The target is the Brix domain of human ribosome production factor 2 homolog.

Target sequence: KNAMLIKGGNANATVTKVLKDVYALKKPYGVLYKKKNITRPFEDQTSLEFFSKKSDCSLFMFGSHNKKRPNNLVIGRMYDYHVLDMIELGIENFVSLKDIKNSKCPEGTKPMLIFAGDDFDVTEDYRRLKSLLIDFFRGPTVSNIRLAGLEYVLHFTALNGKIYFRSYKLLLKKSGCRTPRIELEEMGPSLDLVLRRTHLASDD

Starting minibinder: IDKQIRKNFSKLQKTPEFIRLLARIASLRIKLELASKSERKSLIRQINETWEELYDHAINFKP

Predicted starting complex, target first:
Amino acid sequence: KNAMLIKGGNANATVTKVLKDVYALKKPYGVLYKKKNITRPFEDQTSLEFFSKKSDCSLFMFGSHNKKRPNNLVIGRMYDYHVLDMIELGIENFVSLKDIKNSKCPEGTKPMLIFAGDDFDVTEDYRRLKSLLIDFFRGPTVSNIRLAGLEYVLHFTALNGKIYFRSYKLLLKKSGCRTPRIELEEMGPSLDLVLRRTHLASDD
Amino acid sequence: IDKQIRKNFSKLQKTPEFIRLLARIASLRIKLELASKSERKSLIRQINETWEELYDHAINFKP
């Protein structure tokens, strides 16, 4: 499943950098659009559906910025090139991949997805967000297995009305020191998110 | 021990216990990011204790 990453006409530096970092996590299963696209996904899905068909992408992340909804992301999925559902998130804090010096996982590494916080299991909007994030980040279901096992972790924590996104390498360190032999080393990006609007799929 | 863990790492990562403990560690790291100075020692201790539980699971894991 390929993702298209698109910025709106008013996207700022923060939104642009977030899209680039998420693209780095999605490669090679993503397309990063360089051109700004003047569209409002919650009001008119026509442009996104056109791009979905043209690029054969069933997943999207749209970034925008304005006074009413600053530092905004819309994550969504398509069915037969039509929007099935989408969720709008606000970015409150961001640390770019480039600002975290630790080494990165090879391109195409399948992540382990970890969801912490009861809201992801009990609160309707969070359950929908969890489902969408799994689809967006899971990677292919084919037999593309790493030789050394899975080393890449994406962690989503629901806490105090916010969603904290963190990215780690799972490392197996040598024994004989005080550090744990299994370790999480932050890779980035780091995002603090708030839920805004939801457009839930019709029953089909 | 370390070689055994590496050999079985893919299967270990799929166990409910591994996933639960890793989720707890990551959640505690978020709480530590947000913590006051007085809360930090307790959170660091909980993180370390949870790591020990995870490592014990990993050592005792039989595929």

Every structure and outcome here is a computer prediction, with nothing measured in a lab.

## Step 1: R29W

R29W, in the binder's second helix, makes no real difference in silico. Tryptophan lies against target Y168 and L184 as arginine does, but gives up a hydrogen bond to the L184 backbone. That bond may be dispensable as long as the packing is kept. The starting design stays.

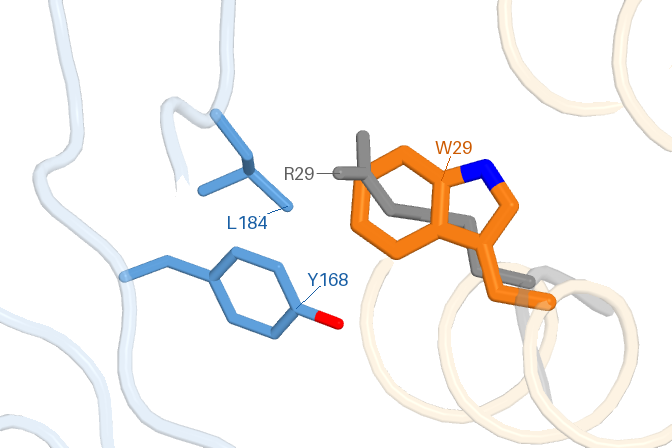
R29W beside target Y168 and L184, with the old side chain in gray, the new one in orange and target residues in blue. Here and below, any dashes link polar atoms that lie close in one sampled model; a bond that most other predictions lack is treated as absent in the text.

## Step 2: A26E/Y55E/P63A

A26E/Y55E/P63A comes out behind the starting design in the prediction and is dropped. On helix 2, E26 keeps alanine's contact with target H155 and also reaches Y168. On helix 3, E55 loses tyrosine's hold on target R181 and I182, while loop position 63 has no lasting contact either way. Burying a charge at 26 could be costly, but this step cannot separate the three edits.

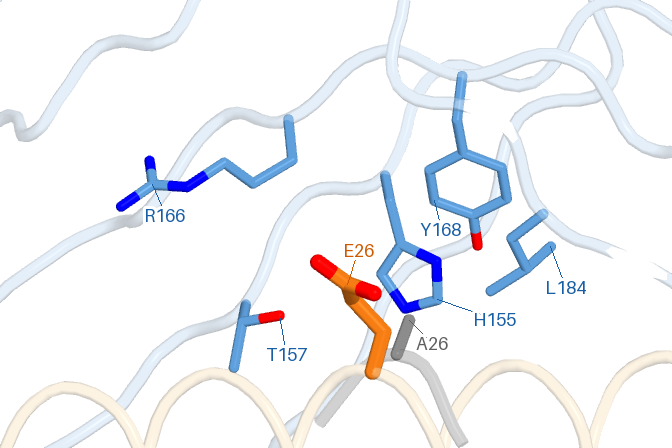
A26E among target H155, T157, R166, Y168 and L184.

## Step 3: Q13K

With Q13K in helix 1, the binder outperforms the start in silico and becomes the best design so far. Lysine still rests on target M112 but loses glutamine's packing and backbone hydrogen bond with target L150. These contacts do not explain the gain, though a positive charge may suit the nearby target E151.

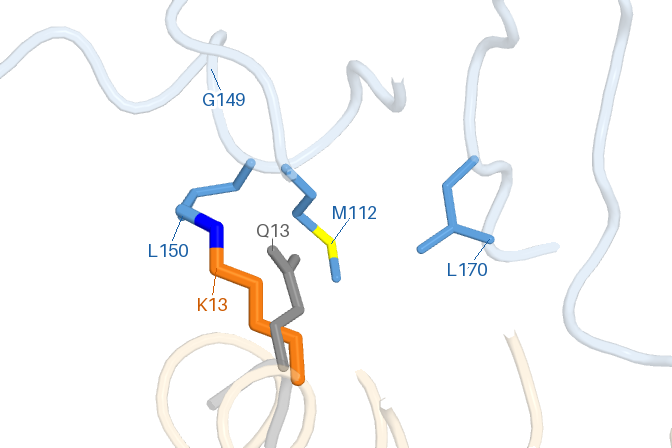
Q13K with target M112, G149, L150 and L170.

## Step 4: I30A

The helix 2 edit I30A falls far behind the best design so far in the prediction. Isoleucine spans target T157, Y164 and R166, whereas alanine's single methyl group reaches only Y164. The shorter side chain probably leaves an important space unfilled, and I30 is retained.

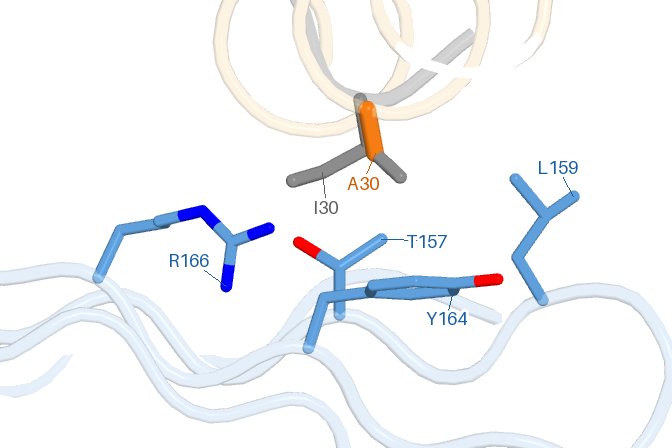
I30A facing target T157, L159, Y164 and R166.

## Step 5: E52T

The prediction is essentially unchanged by E52T, which is not kept. Neither glutamate nor threonine at this helix 3 position touches the target consistently, which may be why removing the charge matters little.

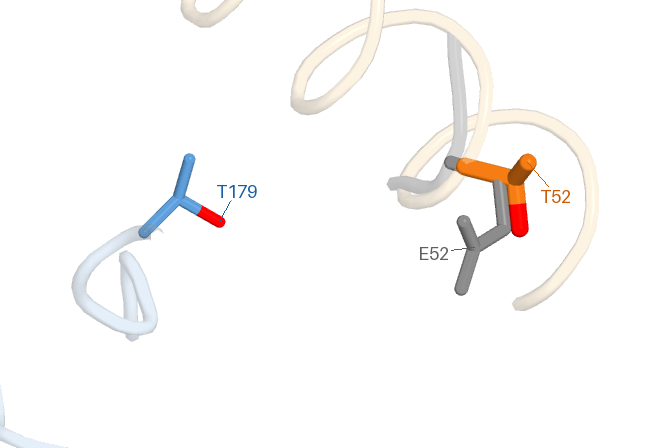
E52T shown with target T179.

## Step 6: Y55E

On its own, Y55E comes out level with the best design so far and is set aside. Tyrosine packs against and hydrogen bonds to target R181, while glutamate settles by target T179 and P180. One set of contacts seems to substitute for the other, hinting that Y55E alone does not account for step 2.

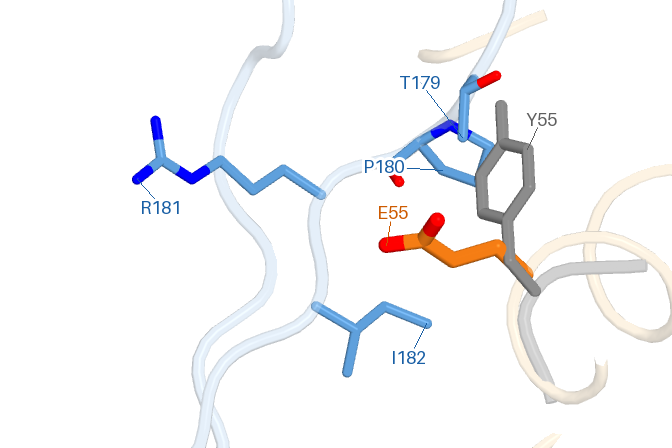
Y55E alongside target T179, P180, R181 and I182.

## Step 7: A26T

A26T neither gains nor loses ground in silico. Where alanine simply touches target H155, threonine adds a hydrogen bond to it and a contact with target Y168. Elsewhere, binder F18 and L22 lose contact with target M112 and I114, respectively, possibly offsetting the additions. Alanine stays.

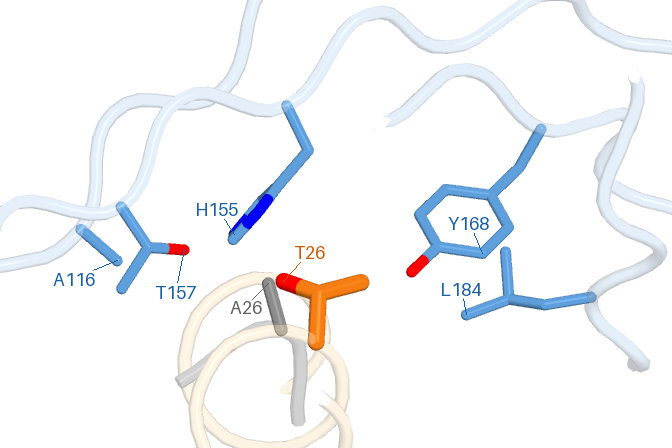
A26T amid target A116, H155, T157, Y168 and L184.

## Step 8: I30Y

I30Y underperforms the best design so far by a wide margin in silico and is discarded. With tyrosine replacing the isoleucine that sits against target T157, Y164 and R166, the binder can no longer be placed reliably. Together with step 4, this suggests a site with a narrow tolerance for size: alanine is too small and a tyrosine ring too bulky.

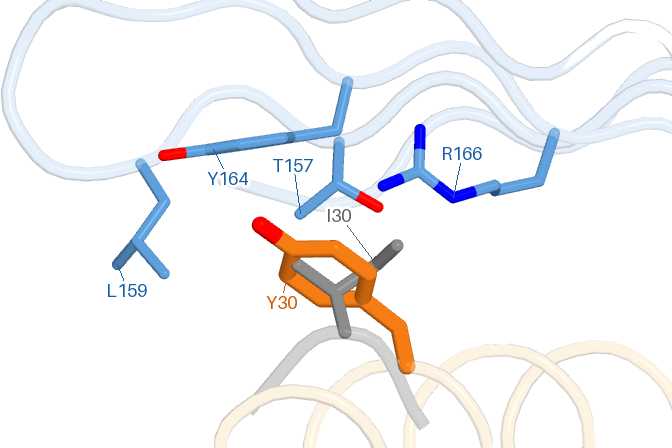
I30Y with target T157, L159, Y164 and R166.

## Step 9: L22M

L22M, in helix 2, comes out ahead in the prediction and joins Q13K in the best design so far. Methionine keeps leucine's contact with target I114 but not with L184. Meanwhile, binder D2, I5 and F9 pick up target P180, L172 and M112, respectively, as some other contacts lapse. The flexible, unbranched side chain may let the helices settle better, although its own contacts show no clear cause.

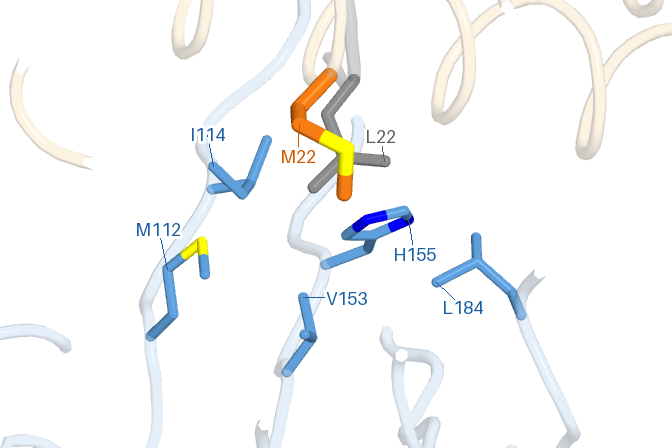
L22M near target M112, I114, V153, H155 and L184.

## Step 10: I1Q/F9W/Y55E

Together, I1Q/F9W/Y55E slightly outperform the best design so far in silico, and all three are carried forward. On helix 1, W9 keeps phenylalanine's contacts with target M112, E151 and L170, adds L150, and hydrogen bonds to E151, which tryptophan's ring NH makes possible. Position 55 moves from target T179 and P180 to R181 and I182, hydrogen bonding to the I182 backbone. At the binder's tip, Q1 only grazes target R178 and P180. W9 is a plausible contributor, but no variant isolates it.

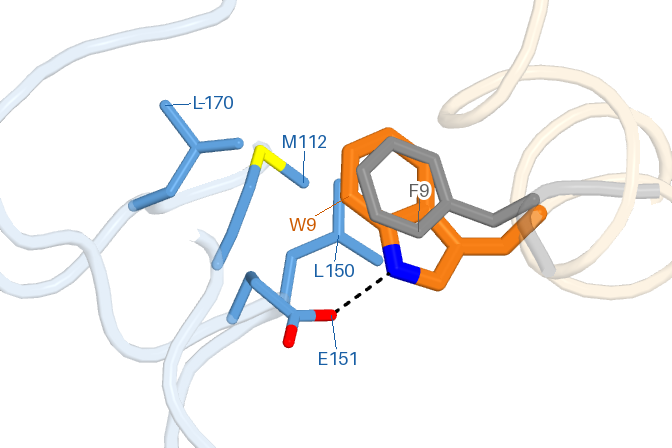
F9W against target M112, L150, E151 and L170.

## Step 11: K13F/A26E/I30A

The prediction puts K13F/A26E/I30A far behind the best design so far, so none of these edits is kept. Beforehand, K13 touches target M112 and forms a salt bridge with E151. Afterwards the binder sits differently: F13 meets target L170, I182 and L184, position 26 leaves target H155 for L172, and A30 has no stable partner. I30A is very damaging alone and could be enough here, although the other edits may contribute.

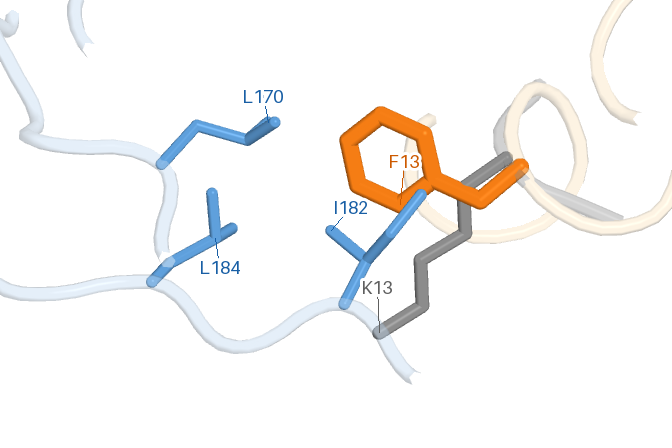
K13F with target L170, I182 and L184, the old binder overlaid on the new pose.

## Step 12: W9F/M22F/R29E

W9F/M22F/R29E underperforms in silico, leaving the best design so far in place. The binder shifts, and both phenylalanines find additional hydrophobic partners, including target I182 for F9 and target V153 for F22. However, F9 cannot make the hydrogen bond to target E151, and E29 loses arginine's contacts with target Y168 and L184. Binder K3 also ends up near the similarly charged target R146. Any of these changes could matter.

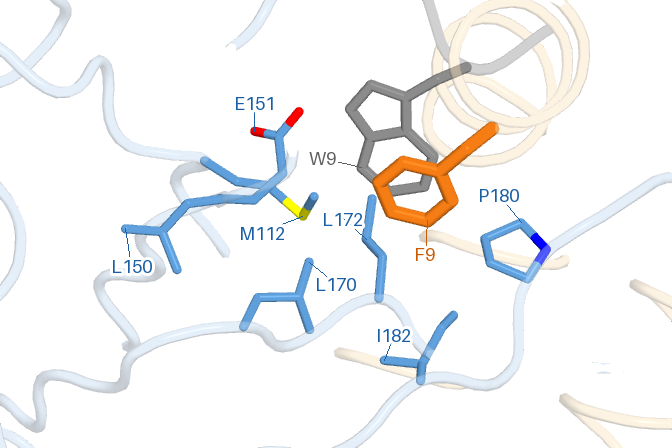
W9F among target M112, L150, E151, L170, L172, P180 and I182.

## Step 13: L54M

In helix 3, L54M roughly ties with the best design so far and is not adopted. Leucine rests against target I182, whereas methionine only brushes it. Close packing here appears to matter little, perhaps because binder W51 also covers that residue.

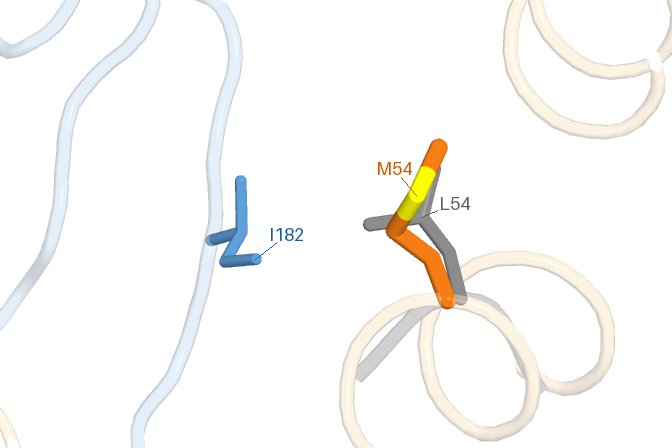
L54M next to target I182.

## Step 14: Q1I/S27A/E55R

Q1I/S27A/E55R leaves the prediction about where it was and is not carried forward. I1 makes firmer contact with target R178, and A27 on helix 2, like serine, only skims target A116 and T157. R55 trades target R181 and I182, backbone hydrogen bond included, for P180. Unless the edits cancel out, position 55 seems to need no particular charge.

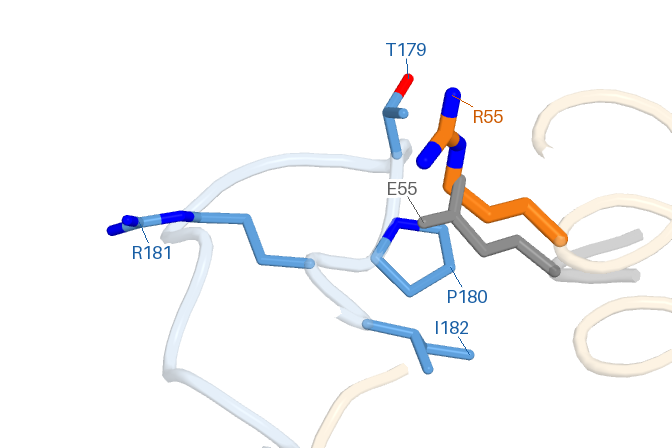
E55R beside target T179, P180, R181 and I182.

## Step 15: A26N

With A26N, the binder comes out behind the best design so far in the prediction, so A26 remains. Asparagine keeps the contact with target H155 and adds a hydrogen bond to it, but binder R29 loses its bond to target Y168, and binder L54 parts from target I182. Threonine also bonds to H155 without benefit, so that bond may not repay the cost of fitting in a larger polar group.

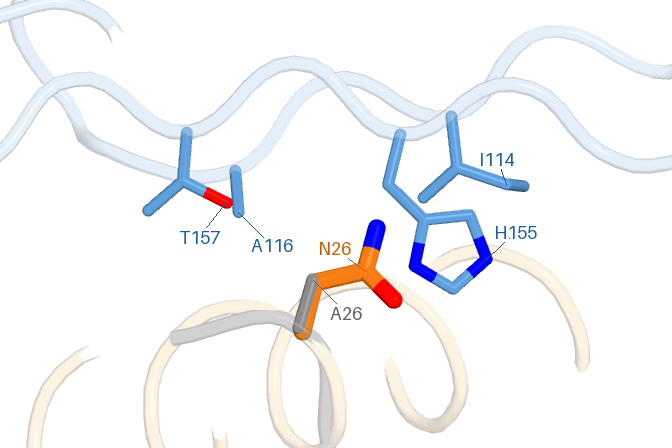
A26N near target I114, A116, H155 and T157.

## Step 16: Q1I/W51F/E55Y

Q1I/W51F/E55Y performs on a par with the best design so far in silico and is left out. On helix 3, F51 preserves tryptophan's contacts with target I182 and L184 and adds E183, suggesting that a smaller aromatic ring can serve. Y55 lies along target T179, P180 and I182 without glutamate's backbone hydrogen bond, and I1 makes no persistent contact.

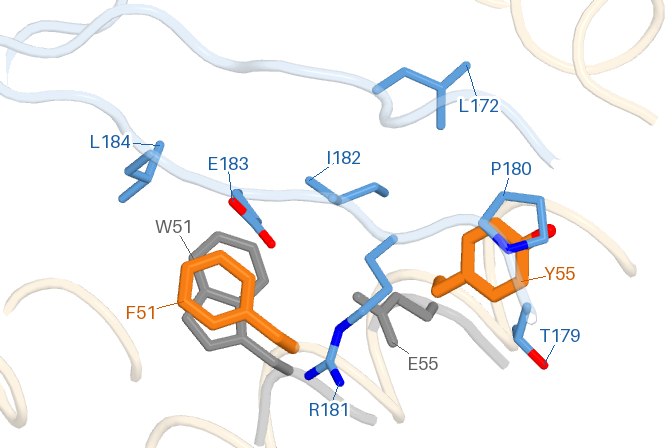
E55Y and W51F with target L172 and the stretch from T179 to L184.

## What the predictions favor

The overall best design, from step 10, carries I1Q/F9W/Q13K/L22M/Y55E. It comes out far ahead of the start in the prediction, with a confidently modelled interface.

Its sequence: QDKQIRKNWSKLKKTPEFIRLMARIASLRIKLELASKSERKSLIRQINETWEELEDHAINFKP

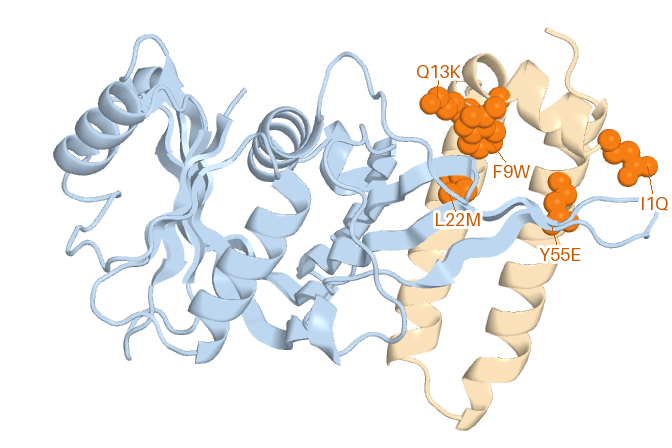
The final complex, with the target in pale blue, the binder in pale orange and side chains that differ from the start as orange spheres.

The predictions favor a close fit between binder helix 2 and the target's strands. The clearest preference is for isoleucine at 30, a medium-sized hydrophobic side chain against target T157, L159, Y164 and R166. Position 26, facing target H155, suits alanine and tolerates threonine, while methionine outperforms leucine at 22, beside target I114. The best design also keeps R29 across target Y168 and L184, and a salt bridge from E33 to target R166 that no edit tests.

On helix 1, the predictions favor lysine over glutamine at 13 and, less certainly, tryptophan at 9. In the final model, both combine packing on target M112 with a polar link to target E151. Helix 3 looks more forgiving, accepting tryptophan or phenylalanine at 51, over target I182 and L184, and varied side chains at 52, 54 and 55.

The edits to avoid are alanine or tyrosine at binder position 30 and asparagine at 26. Glutamate at 26 or 29 and phenylalanine at 13 or 22 are also suspect, though they appear only in combinations. Across these predictions, a side chain's fit seems a better guide than an added hydrogen bond.